User: How can a nanobody grip a mostly helical surface where aromatic rings and a methionine, which favor burial, lie among lysines that need water or a polar partner? The target is an acyl-CoA-binding protein from Mycenaceae.

Target sequence: MAKEKFEAATEIAKNLPRHASLKRSGDDALYLYGYYMQATAGDNNTPRPGASLKAKWDAWNSAKGTPKEKACTMYVERVVKILTAAGDPESKRYLAQIEAAK

Starting nanobody: QVQLVESGGGLVQAGGSLRLSCAASGYTGSIVVVGWFRQAPGKEREGVAAMIFFDDMPLYADSVKGRFTISRDKGKNTVYLQMDSLKPEDTATYYCAAIDSSSDSNGYSQWGQGTQVTVSS

Folding the sequences together gives this model.
């Protein structure tokens, strides 16, 4: 259920940067990273890193306490939001792909 | 399931180096984090370093930053801990552990048996 839609959404998210019609903010990228890590690894109990790694770590850390199934849902919903805002034919195909995942 | 085996421990003089290996076998495709932990006699187990597999992000405890380096060989399913500038206070049993996305448990679900590191003054 949530896991199958999550897996579809993660594959689709790999393709988002390659489409000129799909705009993804830095906040979207960090949100997706944070909930990806919460969904797959659970709570962040690691030491905070320096410099260029802080933003990703903070995004994961801010998802702390979210159950893994809910983290999957949070990730999927954000991907759906991005695709819905784009609205082009390829984005609609991706939306149908997520909807069809069991 | 994933099985983890540590190797590379031993006795070394202060200022010396050791390289620990954490070899993973079984179904390794669901590993998302490998962490190194250590426990000295009479002390609680503490995290030392971790490798986040999604983006190869290395993480270190403050006590080992600049001295220890975690790395990964995807071809051999092995994570390494290079330990340089070793101090007597680094003496401990070192364990590797994995977070497996297919497991129902939250956190590290697979643990190695440990390897001893002894740093003499």
């Amino acid at each position: 259920m949530a896991k199958e839609k999550f897996e579809a959404a993660t594959e689709i998210a790999k393709n988002l940067p390659r489409h000129a019609s799909l705009k993804r903010s830095g906040d979207d990228a960090l949100y997706l990273y944070g909930y990806y890590m919460q969904a797959t690894a659970g709570d962040n109990n690691t030491p905070r890193p320096g410099a260029s790694l802080k933003a990703k770590w903070d995004a994961w850390n801010s998802a702390k306490g979210t159950p893994k199934e809910k983290a999957c849902t949070m990730y999927v919903e954000r991907v759906v939001k991005i695709l819905t805002a784009a609205g082009d034919p390829e984005s609609k195909r991706y939306l149908a792909q997520i909807e069809a995942a069991k | 399931q994933v099985q983890l085996v540590e190797s590379g421990g031993g006795l070394v003089q202060a200022g010396g180096s050791l390289r620990l290996s954490c070899a993973a076998s079984g179904y390794t495709g669901s590993i998302v984090v490998v962490g190194w932990f250590r426990q000295a006699p009479g002390k609680e187990r503490e995290g030392v370093a971790a490798m986040i597999f999604f983006d190869d992000m290395p993480l270190y405890a403050d006590s080992v930053k600049g001295r220890f380096t975690i790395s990964r060989d995807k071809g051999k399913n092995t994570v390494y801990l290079q330990m340089d500038s070793l101090k007597p206070e680094d003496t401990a049993t070192y364990y590797c552990a994995a977070i497996d996305s297919s497991s129902d448990s939250n956190g590290y679900s697979q643990w190695g048996q440990g390897t001893q590191v002894t740093v003499s003054s």

Reply: It has to accommodate both kinds of chemistry. In the starting model, the binder's CDR2 meets the target's aromatic residues, while CDR1 and CDR3 lie near target T40 and A41. Numbering is sequential along each chain, without an antibody scheme. Every structure and binding verdict here comes from computation, not experiment. Each round is compared with the template, the best design so far.

User: What happens with F54L and D55T together?

Reply: In CDR2, F54 rests against target Y33 and Y36. Its neighbor D55 contacts and hydrogen-bonds to Y33, and forms a salt bridge with target K56. The double substitution ranks lower, and the model cannot place it reliably. Losing the charge pair may contribute, but the two changes are not separated.

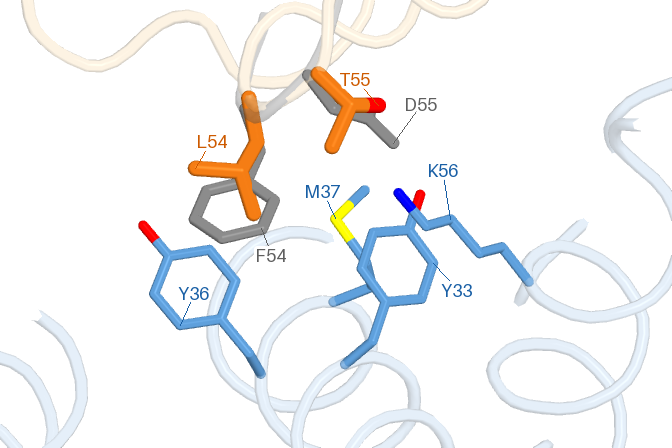
F54L and D55T with target Y33, Y36, M37 and K56, showing old side chains in gray, new ones in orange and target residues in blue. The close-ups each come from a single predicted structure, whose polar contacts are dashed; a bond that most other predictions lack is treated as absent in the text.

User: And D55W alone?

Reply: This exchanges the aspartate facing target Y33 and K56 for a large aromatic ring. Predicted affinity decreases, with no dependable pose. Tryptophan cannot form the salt bridge, and any packing it offers probably fails to compensate.

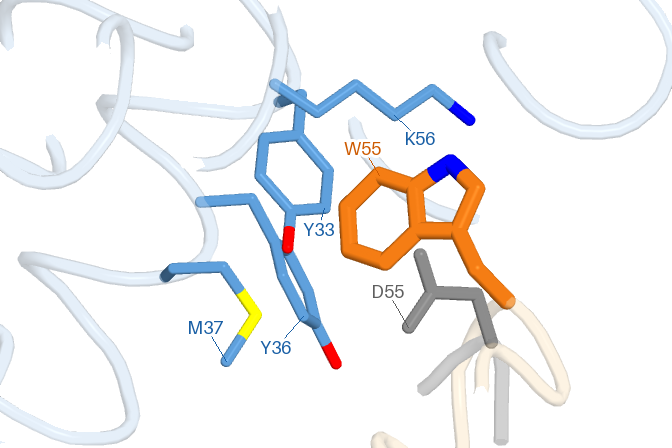
D55W with target Y33, Y36, M37 and K56.

User: What does S105K do in CDR3?

Reply: S105 makes a backbone hydrogen bond to target K68. The variant scores above the starting design and becomes the template. K105 only grazes K68, so the contacts do not explain the gain.

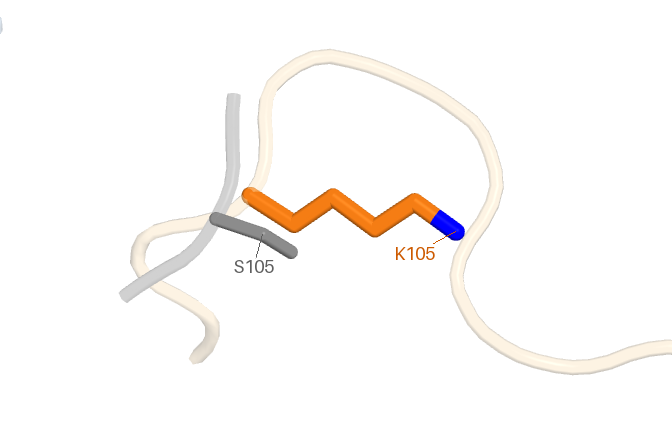
S105K, with no target residue near enough to be drawn.

User: How about N106T next door?

Reply: In the starting model, N106 hydrogen-bonds to the backbone of target D43. Predicted binding is reduced with threonine, and the pose is uncertain. The shorter, branched side chain may be unable to reach that backbone.

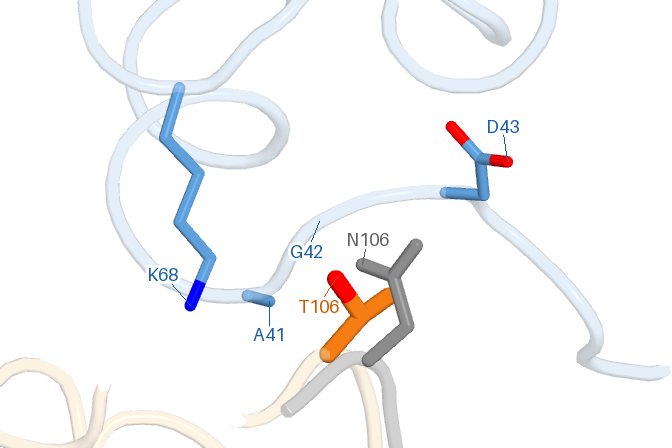
N106T with target A41, G42, D43 and K68.

User: What about S101A?

Reply: This removes the hydroxyl from a CDR3 serine lying against target T40. By the model, the variant is less likely to bind. No trustworthy pose emerges, though the hydroxyl might help with local fit or loop shape.

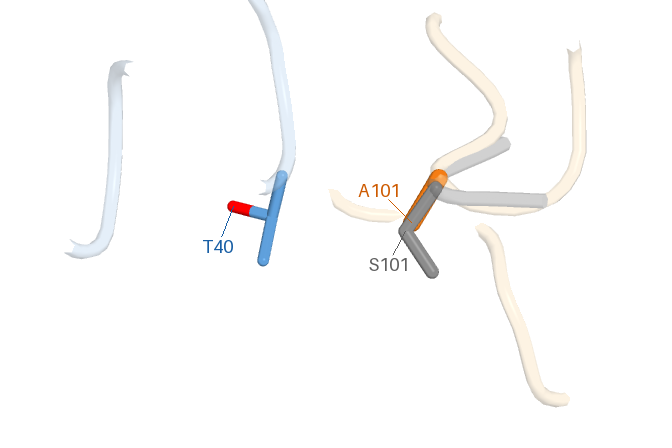
S101A beside target T40.

User: How does D55E fare?

Reply: In the template, D55 touches target Y33 and pairs with target K56. Glutamate keeps the charge and adds a methylene group. It scores below the template and has no settled placement. Charge alone therefore seems insufficient, and aspartate's shorter reach probably matters too.

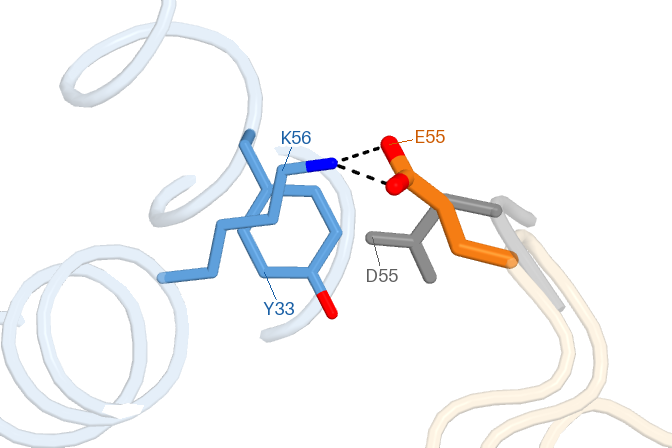
D55E with target Y33 and K56.

User: What if P58R accompanies S101A?

Reply: P58 in CDR2 just brushes target L53, while S101 sits against target T40. Predicted binding is essentially unchanged, so the template still carries only S105K. R58 remains marginal to L53 and A101 keeps the T40 contact, while binder A50 and N106 gain packing against target T46 and D43, respectively. Since S101A alone ranks lower, P58R may offset its cost.

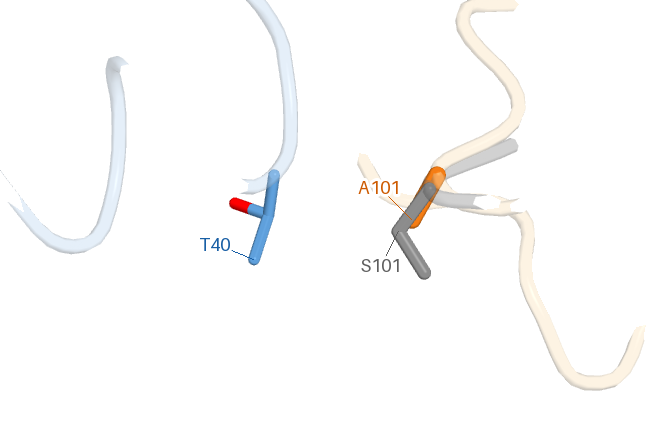
The S101A substitution of this pair, beside target T40.

User: What comes of V32A in CDR1?

Reply: V32 lies against target M37 and T40 in the template. Predicted affinity increases, and the substitution is kept. A32 now meets target A41, and binder F54 gains contact with M37. A smaller side chain plausibly lets the neighboring loops settle more closely on this helix.

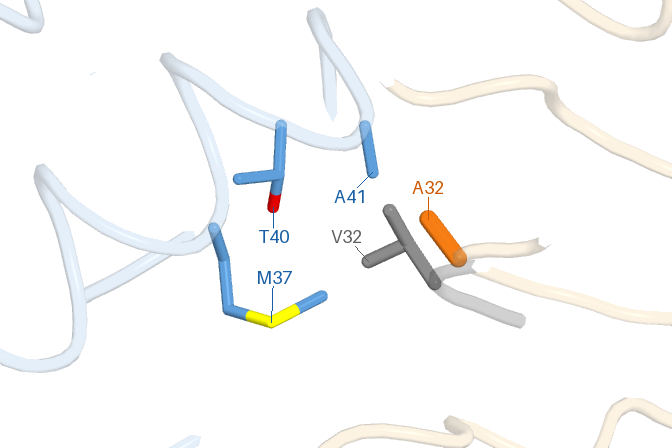
V32A with target M37, T40 and A41.

User: And F54L combined with S102N?

Reply: F54 now covers target Y33, Y36 and M37, whereas S102 in CDR3 has no consistent partner. The pair ranks higher, and both substitutions enter the template. L54 retains the same contacts, and N102 hydrogen-bonds to target K3. An aromatic ring thus appears dispensable at 54, and asparagine's longer reach may add a useful polar link, although neither change can be credited alone.

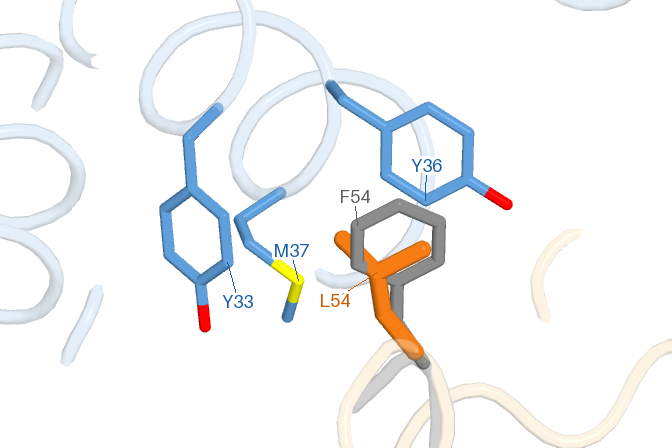
F54L with target Y33, Y36 and M37.

User: What is the effect of L59F?

Reply: L59 in CDR2 nestles against target loop residues T46 and P49 and the helical W57. Predicted affinity decreases sharply, and the model finds no convincing arrangement. Phenylalanine is also hydrophobic, so the likely problem is fitting its larger, rigid ring where loop and helix meet.

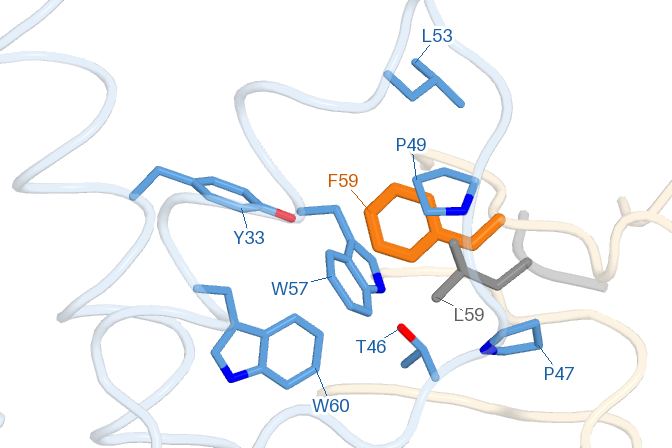
L59F with target Y33, T46, P47, P49, L53, W57 and W60.

User: How do I52V and I99D do together?

Reply: I52 in CDR2 contacts target M37 and W60, and I99 in CDR3 contacts target A41. This variant scores far below the template, without a reliable pose. Valine could leave a gap, and aspartate could put an unpaired charge against a nonpolar surface. Either or both may be responsible.

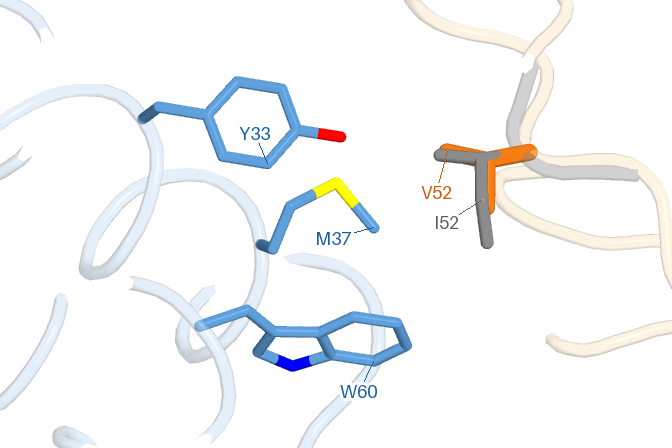
I52V with target Y33, M37 and W60, the variant superimposed on the earlier design's pose.

User: What about A32L?

Reply: A32 now touches both T40 and A41 on the target. With leucine, the nanobody is much less likely to bind, by the model, and its placement is unresolved. Alanine outranks both valine and leucine in their respective rounds, which suggests there is little room here.

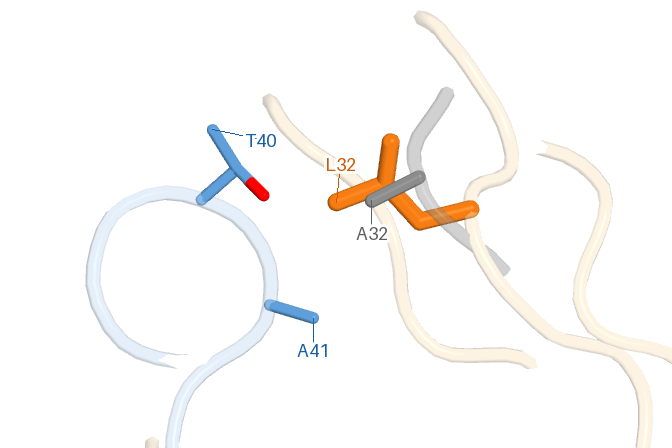
A32L with target T40 and A41.

User: And M57V?

Reply: M57 in CDR2 lies along target L53 and K56. Predicted binding is greatly reduced. No new contacts can be assigned with confidence, but short, branched valine probably cannot follow the helix surface as flexible methionine does.

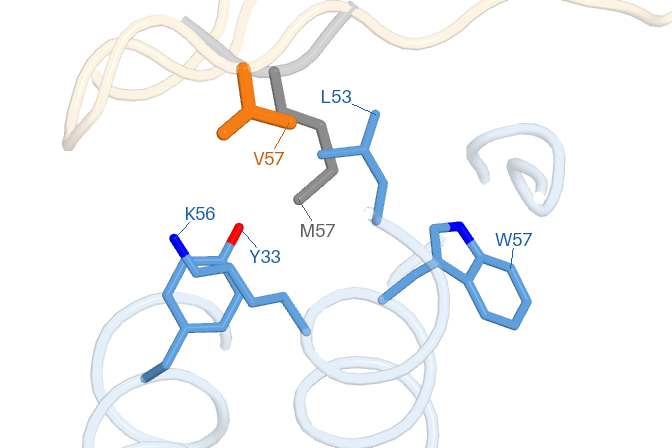
M57V with target Y33, L53, K56 and W57.

User: What does V33L change?

Reply: Binder V33 in CDR1 makes only glancing contact with target M37 and A41. The leucine variant ranks higher and becomes the template. L33 packs against target W60, so its extra length seems to bring nonpolar surface within reach of the indole ring.

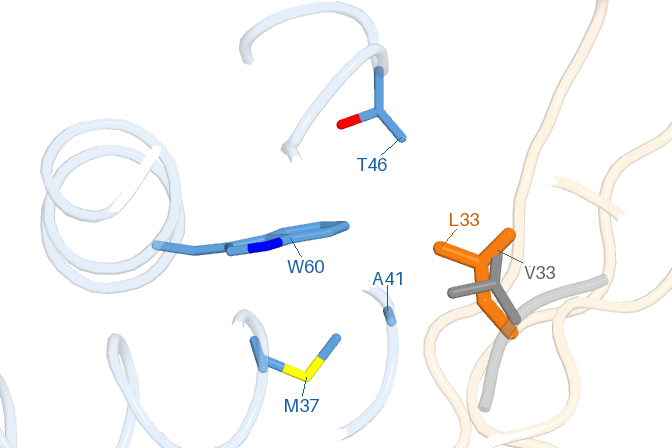
V33L with target M37, A41, T46 and W60.

User: How does D100T compare?

Reply: D100 in CDR3 only skims target T40 and K68. The variant scores about level with the template and is not adopted. T100 is similarly peripheral, while binder L33 loses its contact with target W60 and binder N102 its hydrogen bond to target K3. The contacts do not explain why those losses leave the ranking steady.

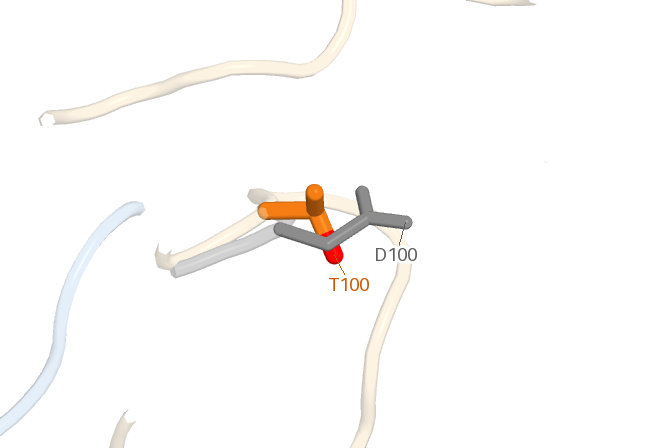
D100T, with no target residue close enough to appear.

User: What happens with L54D plus S103A?

Reply: L54 sits against target Y33, Y36 and M37, and S103 in CDR3 makes a backbone hydrogen bond to target K68. Predicted affinity decreases steeply, leaving no credible pose. Burying a carboxylate among tyrosines and methionine is a plausible cost, whereas a backbone bond could survive with alanine. Still, neither substitution is tested alone.

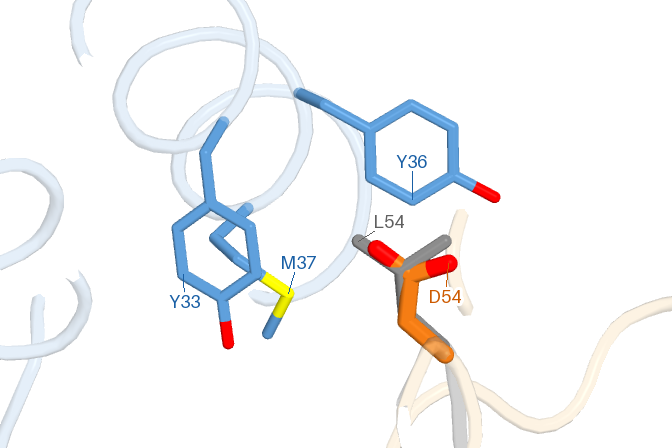
L54D with target Y33, Y36 and M37, the variant overlaid on the earlier design's pose.

User: Which design ranks highest overall?

Reply: It is the template carrying V32A, V33L, F54L, S102N and S105K. It ranks far above the starting nanobody, and its interface is predicted with confidence.

Final sequence: QVQLVESGGGLVQAGGSLRLSCAASGYTGSIALVGWFRQAPGKEREGVAAMIFLDDMPLYADSVKGRFTISRDKGKNTVYLQMDSLKPEDTATYYCAAIDSNSDKNGYSQWGQGTQVTVSS

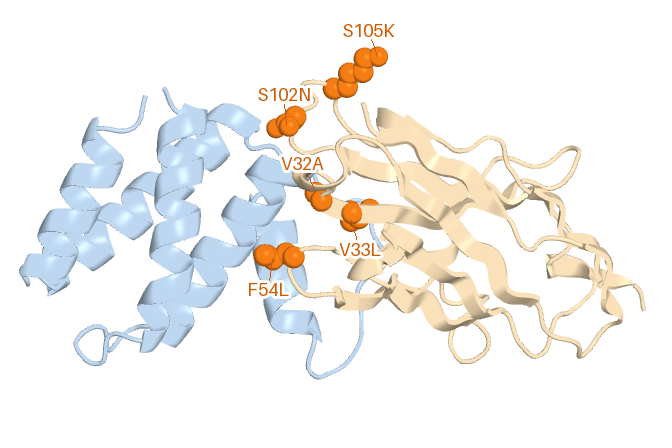
The whole final complex, with the target in pale blue, the binder in pale orange and side chains that differ from the start as orange spheres.

User: What does this target want from a binder?

Reply: The predictions favor a closely fitted hydrophobic core centered on CDR2. Binder I52 meets target M37 and W60, L54 covers target Y33, Y36 and M37, M57 extends along target L53 and K56, and L59 fits against target T46, P49 and W57. In CDR1, they favor a small residue at 32, beside target T40 and A41, and a longer aliphatic one at 33 to reach target W60. Binder I99 adds nonpolar contact with A41.

Around that core, the preferred polar residues are aspartate at 55, for target Y33 and K56, serine at 101 and asparagine at 106. Binder N102 and S103 hydrogen-bond to target K3 and K68, respectively, though their separate contributions are unknown. Lysine at 105 is favored without a clear structural reason.

The predictions argue against extra bulk at 32 or 59, a short branched residue at 57, and changing the charge or reach of D55. Less certainly, because the evidence comes from paired substitutions, they also disfavor acidic side chains at the nonpolar positions 54 and 99.